A tyrosine on a helix near the start of the chain marks this site on the target, a carbohydrate-binding domain-containing protein from Aquimarina (possibly a single domain of it). The binder is a 116-residue nanobody. All structures and binding outcomes here are computed, not measured.

Target sequence: MPTIIEHYEHKLNEAKARLKKASIAVSTKNTGIEWPEFNEASKHLLICERQLAVSKNEEYADVIDFPVVWDVGAPLPHLFMNDHKAYLLFYVRSVDPNWDGTYTTIVDTASDKATSLALVEFEYCTSAKLGSPNDEVFEGHPLYGKGLELYAPLQIINSNWIKEIKKINSVHTNYNADNWKNTKHFFFGFHDSIFECIADSFKVELHQTSFRSLMQIVCQKLVR

Starting nanobody: EVKLVESGGGLVQPGGSLRLSCAASGSISNFLVIGWYRQTPGKQRDLVADILIDGKLDYGDSVKGRFTISRDNTKNTVYLQMNSLKPEDTAVYYCYGLLSPDDEYWGQGTQVTVSS

Predicted starting complex, target first:
């Protein structure tokens, strides 16, 4: 008789096969009617990955509530951080109603032109990183296959990074595990980079201003 | 050790409803997976429904839309509401829990018979 873990392993294997078939249909036929099944197979695979990770009590990624969708092609995240404060600044999605699919709008961070920006403040941030991989080599990320998805705001559940930080701190005479009960591992997959951090929570501000002006405000927040 | 005890089985006519309960001797809030499997004579156990520790639900294809799993952590009890019952739902229904990857718990089972 199969165990519950073996049941979820089997479901994952079936989901992989389903997505592979859907990918081939899109790439070889691409008449437009193949995309709904591809999208559904992709969502199903992520669910199966997460279910298996839960049954193994392993880390996995889950989608969190977030008030904006960042610009997929050019979010250009900037991390501003010191020992106590962490801010992430990026472009949010805008739709050009006149776009005909033949050109790419270039984002100029030095421009004084107002645009839609998100400023994220991470509260009680103890660690952060912004860097590789980009979306083309995303499969190389250690959490790939654990419910990870691009262009989505994620939380990593049962995070090994949190466990590592707690282990480091546990040598302190006054270590109290309860101080870490609200600690979360956030994961934001952008086009050219991944942002991850360890923090208790975050706040999101939406701005209609130039990138340069908002960056100056953030620099002032860091020195206070 | 945790014990799981099923109740609520019985004989019911096709199209009828039945509610199963699974009482746990300890807290169910930390189970990685808890739910229901069933076994028809001569066949392997099939997943009916379960609840993962993250709150997400999973259902077997043959019961989707007809069965509903839920839990009450204050009573350490898991429920299976079975509606629109069919003769092929006849089976022994087992409560099942996975406390950790190496700790599986099973109830003794309760018979559900759907027959006119």
């Amino acid at each position: 008789m199969p165990t519950i873990i073996e049941h979820y392993e089997h479901k994952l294997n079936e989901a992989k096969a389903r997505l592979k078939k859907a990918s081939i249909a899109v790439s070889t036929k691409n008449t437009g009617i193949e995309w709904p099944e591809f999208n559904e197979a992709s969502k199903h695979l992520l669910i199966c990955e997460r279910q298996l990770a839960v049954s193994k009590n392993e880390e996995y990624a889950d989608v969190i509530d977030f008030p904006v969708v960042w610009d997929v092609g050019a979010p250009l995240p900037h991390l501003f951080m010191n020992d106590h404060k962490a801010y992430l600044l990026f472009y949010v999605r805008s739709v050009d109603p006149n776009w005909d699919g033949t050109y790419t709008t270039i984002v100029d961070t030095a421009s004084d032109k107002a645009t839609s920006l998100a400023l994220v403040e991470f509260e009680y941030c103890t660690s952060a990183k912004l860097g590789s991989p980009n979306d083309e080599v995303f499969e190389g990320h250690p959490l790939y296959g654990k419910g990870l998805e691009l262009y989505a705001p994620l939380q990593i559940i049962n995070s090994n990074w949190i466990k590592e930080i707690k282990k480091i701190n546990s040598v302190h005479t006054n270590y109290n595990a309860d101080n870490w009960k609200n600690t979360k591992h956030f994961f934001f997959g952008f086009h050219d980079s991944i942002f991850e951090c360890i923090a208790d929570s975050f706040k999101v501000e939406l701005h209609q201003t130039s990138f340069r002006s908002l960056m100056q405000i953030v620099c002032q927040k860091l020195v206070r | 050790e945790v014990k799981l005890v099923e109740s609520g089985g019985g004989l019911v006519q096709p199209g009828g409803s039945l509610r199963l309960s699974c009482a746990a001797s300890g807290s169910i809030s930390n189970f990685l997976v808890i739910g229901w499997y069933r076994q028809t004579p001569g066949k392997q156990r099939d997943l009916v429904a379960d609840i993962l520790i993250d709150g997400k639900l999973d259902y077997g294809d043959s019961v989707k839309g007809r069965f509903t799993i839920s839990r009450d952590n204050t009573k350490n009890t898991v429920y299976l509401q079975m509606n629109s019952l069919k003769p092929e739902d006849t089976a022994v229904y087992y409560c099942y829990g996975l406390l950790s990857p190496d700790d599986e718990y099973w109830g003794q089972g309760t018979q559900v018979t759907v027959s006119s």

Numbering runs sequentially along each chain, without an antibody scheme. The target's site includes helical residues from Ile4 to Lys11 and from Ile47 to Lys56, loop residues Met1, Pro2 and Asn57, and strand residues Tyr60 and Asp62. All mutations are in the binder. Each variant is built on and compared with the current lead, initially the starting nanobody.

Q: How does V33A/L52T, in CDR1 and CDR2, compare with the start?

A: It ranks far worse and is dropped. In the current lead, binder Val33 rests against target Ser55, and binder Leu52 against target Gln51 and Val54. The variant has no reliable pose. Both mutations remove nonpolar bulk, which may loosen the fit, but their effects cannot be separated.

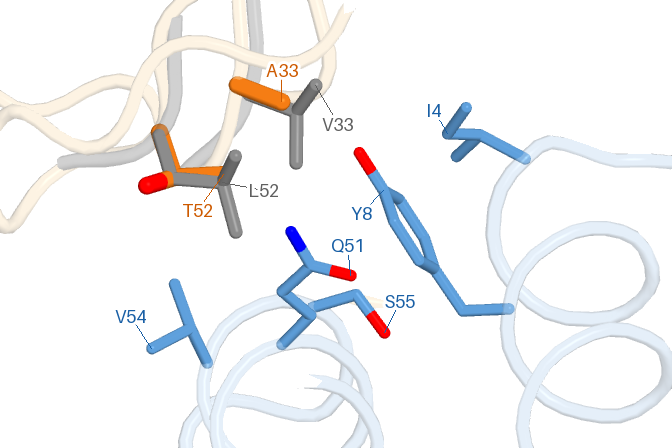
V33A/L52T is laid onto the earlier pose near target Gln51, Val54 and Ser55, with old side chains gray, new ones orange and target residues blue. In every panel, a dashed line is a polar contact in that particular model; some don't hold up in repeat predictions, and the text doesn't count them.

Q: What happens with L32V/D54Q, also in CDR1 and CDR2?

A: Predicted binding is much weaker, so the current lead stays. Binder Leu32 touches target Asn57, while binder Asp54 lies near the like-charged target Asp62. Removing that charge looks sensible, yet the variant cannot be placed with confidence, and either mutation could be responsible.

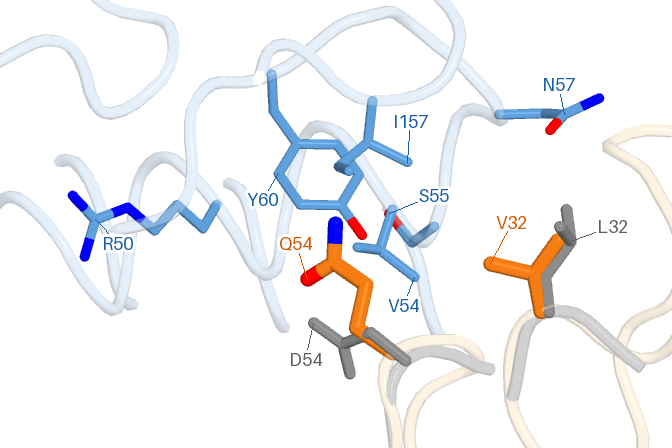
L32V/D54Q is overlaid on the earlier pose near target Val54, Asn57 and Tyr60.

Q: What does D54N/K56Y do in CDR2?

A: The modelled interaction gets stronger, and this variant becomes the current lead. Binder Asn54 sheds the negative charge near target Asp62, and both touches and hydrogen-bonds to target Tyr60. Binder Tyr56 trades lysine's salt bridge with Asp62 for a hydrogen bond, and also lies against target Ile47 and Arg50. Less repulsion and broader contact could both help.

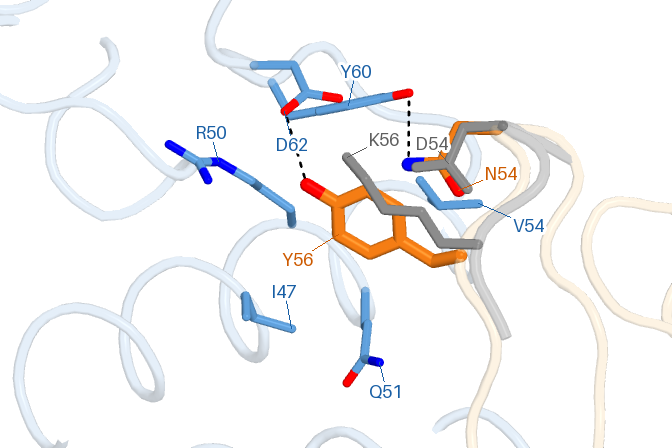
D54N/K56Y is shown with target Ile47, Arg50, Tyr60 and Asp62.

Q: How does Y56K/D58F fare in the same loop?

A: This pair ranks far worse and is set aside. It removes the binder's Tyr56 ring along with Asp58, which hydrogen-bonds to target His7 and forms a salt bridge with target Lys11. No dependable pose emerges to show which change matters.

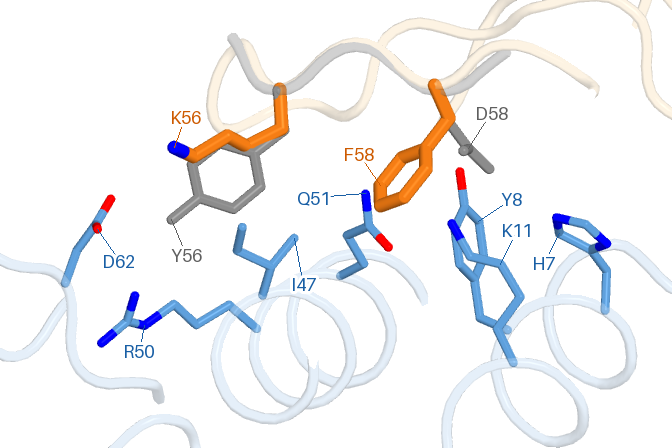
Y56K/D58F is laid onto the earlier pose beside target His7, Lys11, Arg50 and Asp62.

Q: What is the effect of L32Y alone, in CDR1?

A: The modelled interaction gets much weaker, leaving the current lead in place. Binder Leu32 sits against target Asn57, whereas the tyrosine variant has no trustworthy placement. The larger, stiffer side chain may fit poorly, though no contacts are available to confirm this.

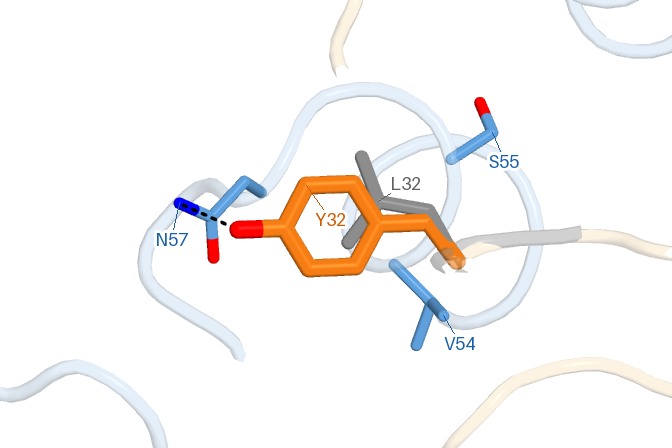
L32Y is shown near target Val54, Ser55 and Asn57.

Q: Where does P101L, in CDR3, rank?

A: Far worse, so proline stays. Binder Pro101 nestles against target Lys56 and Asn57, but leucine touches target Ile5 instead. Binder Leu98 also loses contact with target Ser55. Proline restricts the backbone, so it may hold CDR3 in a shape that suits the end of this helix.

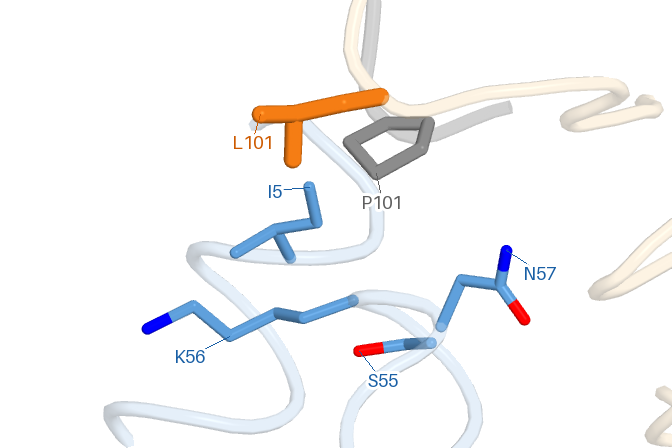
P101L appears with target Ile5, Ser55, Lys56 and Asn57.

Q: What comes of Y56K/P101G, in CDR2 and CDR3?

A: Predicted binding is much weaker, and neither mutation is kept. The binder gives up the tyrosine that meets target Ile47, Arg50 and Asp62, and the proline that meets target Lys56 and Asn57. Glycine may also loosen the loop, but the pose is too uncertain to tell.

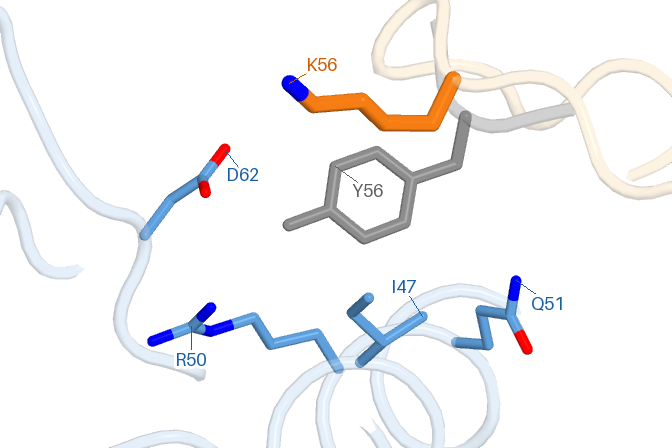
The Y56K mutation is shown with target Ile47, Arg50, Gln51 and Asp62.

Q: How do the neighbouring CDR2 mutations I53L/N54V perform?

A: Together they rank far worse and are discarded. Binder Ile53 only grazes target Val54, while binder Asn54 hydrogen-bonds to target Tyr60. A valine side chain cannot make that bond, which is one possible cause. With no reliable pose, an effect of Leu53 remains possible too.

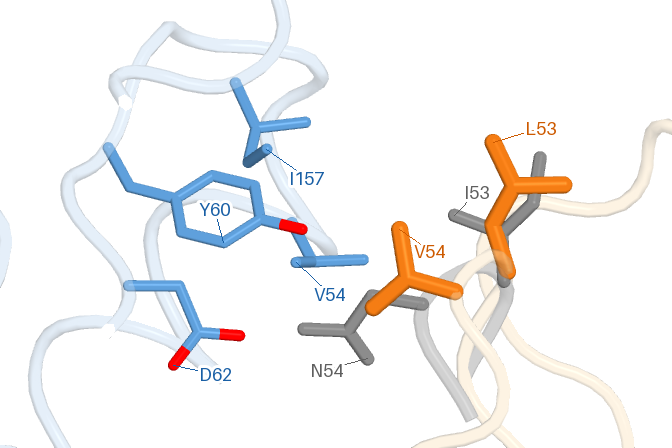
I53L/N54V is shown near target Val54, Tyr60 and Asp62.

Q: What does D58Y, in CDR2, change?

A: Predicted binding is much stronger, making this the current lead. Binder Asp58's hydrogen bond to target His7 and salt bridge with target Lys11 give way to a tyrosine ring resting on His7. In the binder's framework, Gln44 gains contact with target Met1 and Leu47 with target Ile4, while CDR3 Leu98 leaves target Ser55. A broad ring apparently suits this helix face better than a small charged group.

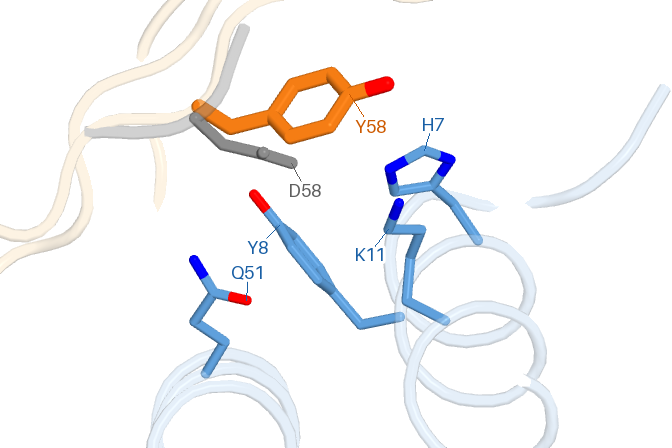
D58Y is shown with target His7, Tyr8, Lys11 and Gln51.

Q: How does L32I/Y58Q, in CDR1 and CDR2, compare?

A: It ranks far worse, and the current lead holds. Isoleucine moves the branch point of the binder side chain beside target Asn57, and glutamine removes the ring against target His7. The variant cannot be positioned reliably, so neither change can be singled out.

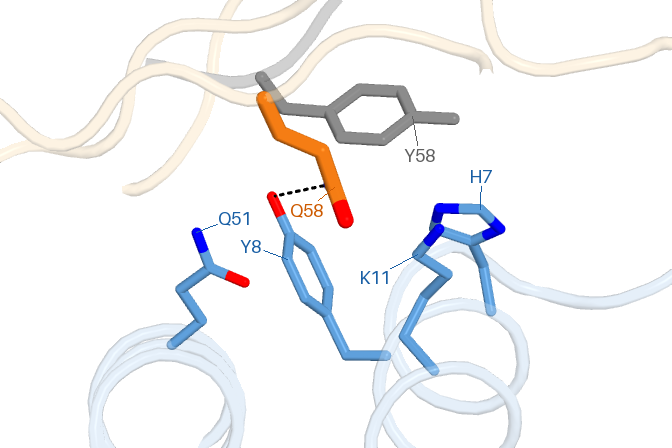
The Y58Q mutation appears with target His7, Tyr8 and Lys11.

Q: What follows from D50Y, in CDR2?

A: The modelled interaction gets much weaker, so aspartate is retained. Binder Asp50 hydrogen-bonds to target Tyr8, and the variant has no credible pose. A bulky ring may both disrupt that bond and crowd the target's tyrosine.

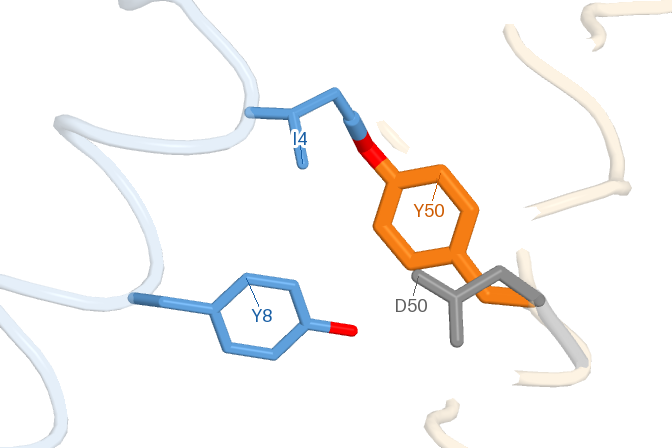
D50Y is shown beside target Ile4 and Tyr8.

Q: What does Y56K do on its own in CDR2?

A: It ranks far worse, and tyrosine stays. Binder Lys56 regains the salt bridge with target Asp62, but loses the ring's contacts with target Ile47, Arg50 and Gln51. Elsewhere, binder Gln44, Leu47 and Leu52 lose touch with target Met1, Ile4 and Tyr8, respectively. New contacts from binder Val33 to target Tyr8, Leu98 to target Ser55 and Glu104 to the target's Ile4 backbone do not compensate. This isolates the value of Tyr56 in the current lead, probably because it combines broad contact with a hydrogen bond.

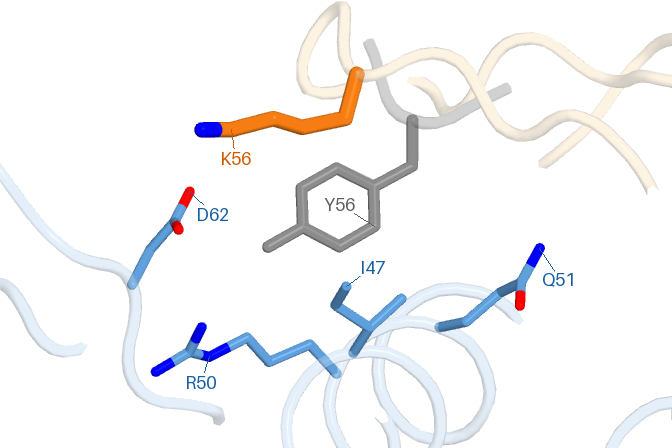
Y56K is shown with target Ile47, Arg50, Gln51 and Asp62.

Q: How does Y58F, in CDR2, affect the ranking?

A: It is about unchanged, so the current lead keeps tyrosine. Binder Phe58 still lies against target His7 and also touches target Lys11. The ring therefore seems to matter here, while the hydroxyl appears dispensable.

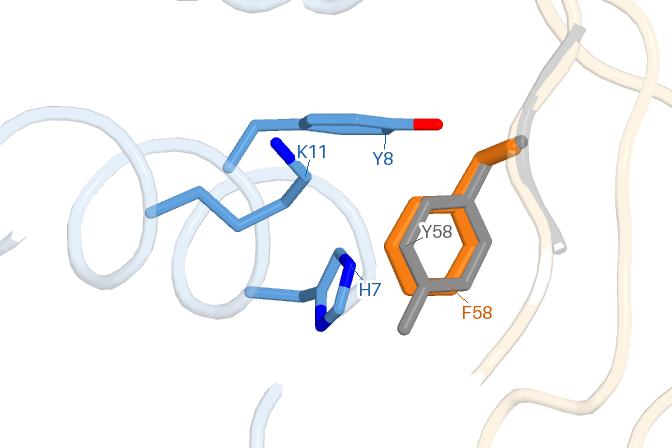
Y58F appears with target His7, Tyr8 and Lys11.

Q: What is the result of L52Y/N54S, both in CDR2?

A: Predicted binding is much weaker, and the pair is dropped. In the current lead, binder Leu52 fits among target Tyr8, Gln51 and Val54, and binder Asn54 touches target Val54 and hydrogen-bonds to Tyr60. Tyrosine might crowd the first spot and serine fall short at the second, but the pose is uncertain.

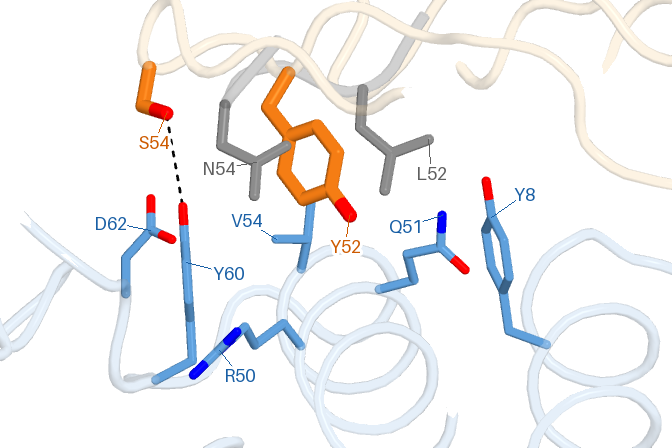
L52Y/N54S is shown near target Tyr8, Gln51, Val54 and Tyr60.

Q: And L52Y by itself?

A: This also ranks far worse and is not kept. Even with binder Asn54 intact, no convincing pose is found, so L52Y alone is enough to cause a large drop. The space among target Tyr8, Gln51 and Val54 seems better matched to leucine's size and shape.

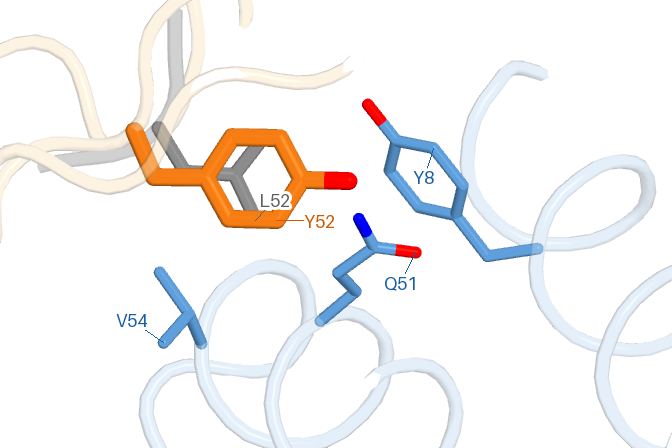
L52Y is shown with target Tyr8, Gln51 and Val54.

Q: How does P101E fare in CDR3?

A: The modelled interaction gets weaker, and the current lead stands. Like leucine earlier, binder Glu101 touches target Ile5 instead of Lys56 and Asn57. It forms no salt bridge with that lysine. A nonpolar and a charged replacement shift alike, suggesting that proline's shape is what counts.

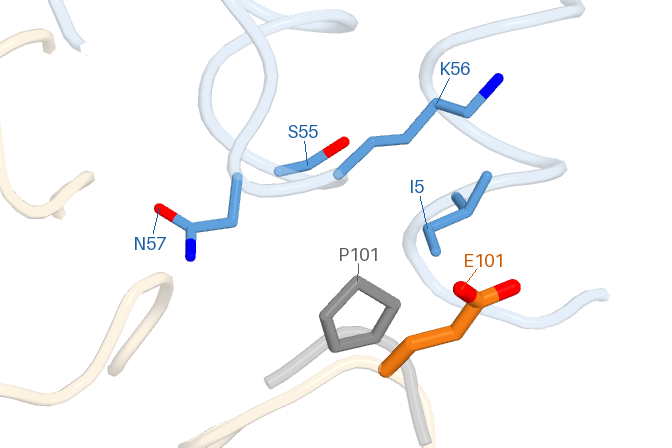
P101E appears with target Ile5, Lys56 and Asn57.

Q: What happens when CDR1 and CDR2 carry L32H/Y58F?

A: The variant ranks far worse and is set aside. Without a reliable pose, the binder's contacts with target Asn57 and His7 cannot be followed. Since Y58F alone changes little, histidine in place of binder Leu32 is the likelier cause.

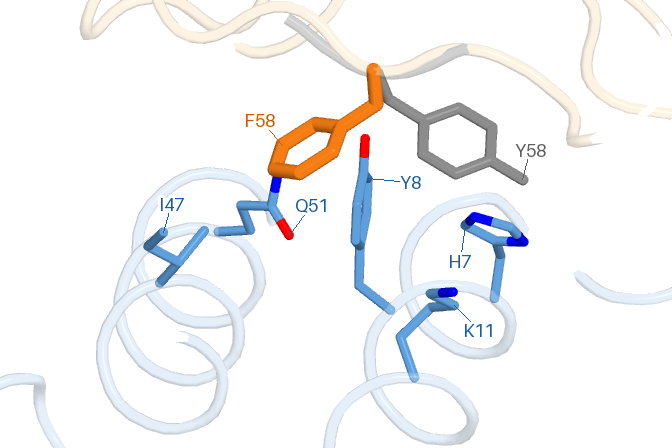
The Y58F mutation is laid onto the earlier pose near target His7, Tyr8 and Lys11.

Q: What does L32N/L98R do, in CDR1 and CDR3?

A: Predicted binding is much weaker, so neither mutation is carried forward. Binder Asn32 still touches target Asn57. Binder Arg98 keeps leucine's contact with target Ile4, reaches Ile5 and hydrogen-bonds to the backbone of target Ser55. However, binder Tyr56 loses its hydrogen bond to target Asp62, and binder Pro101 slips off target Lys56. These losses may outweigh the gains, though neither mutation is isolated.

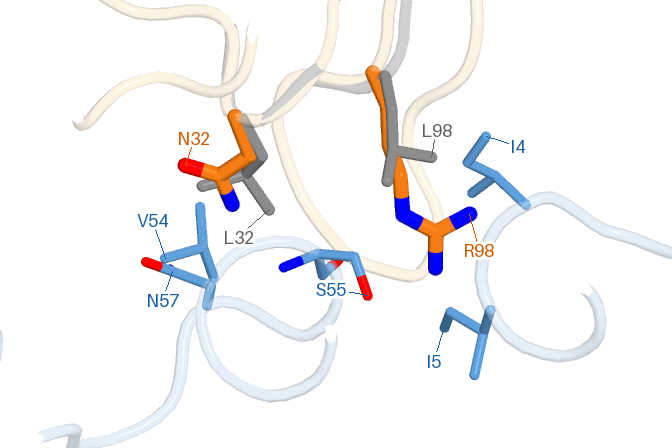
L32N/L98R is shown with target Ile4, Ile5, Ser55 and Asn57.

The best design overall carries D54N/K56Y/D58Y. It ranks far better than the start, and its interface is predicted with confidence.

Final nanobody: EVKLVESGGGLVQPGGSLRLSCAASGSISNFLVIGWYRQTPGKQRDLVADILINGYLYYGDSVKGRFTISRDNTKNTVYLQMNSLKPEDTAVYYCYGLLSPDDEYWGQGTQVTVSS

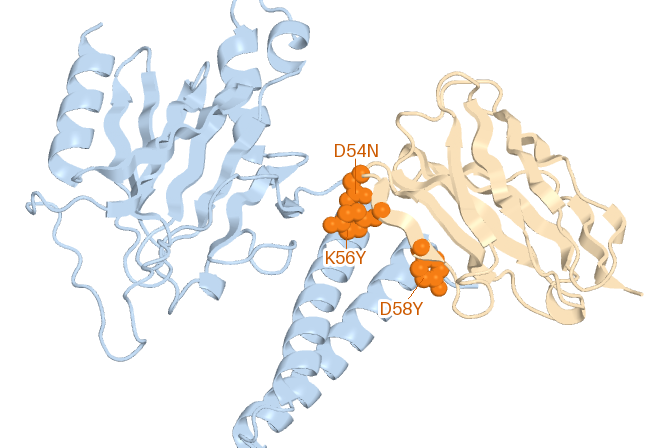
The whole final complex shows the target in pale blue and the binder in pale orange, with side chains that differ from the start as orange spheres.

For this target, the predictions favor aromatic rings at two binder CDR2 positions: tyrosine at 56, lying on target Ile47, Arg50 and Gln51 and hydrogen-bonding to Asp62, and tyrosine or phenylalanine at 58, against target His7. Both positions rank better with a ring than with the original salt bridge. Neutral binder Asn54 appears to suit target Tyr60, although it is never tested alone.

The predictions also favor keeping binder Asp50 as a small hydrogen-bond partner for target Tyr8, Leu52 as a nonpolar fit among target Tyr8, Gln51 and Val54, Leu32 beside target Asn57, and Pro101 against target Lys56 and Asn57. Binder Val33, Leu47, Tyr96 and Leu98 cover target Ile4, and framework Gln44, Arg45 and Trp106 meet target Met1, though none of these is varied alone. The changes to avoid are tyrosine at binder positions 32, 50 or 52, lysine at 56, and leucine or glutamate at 101.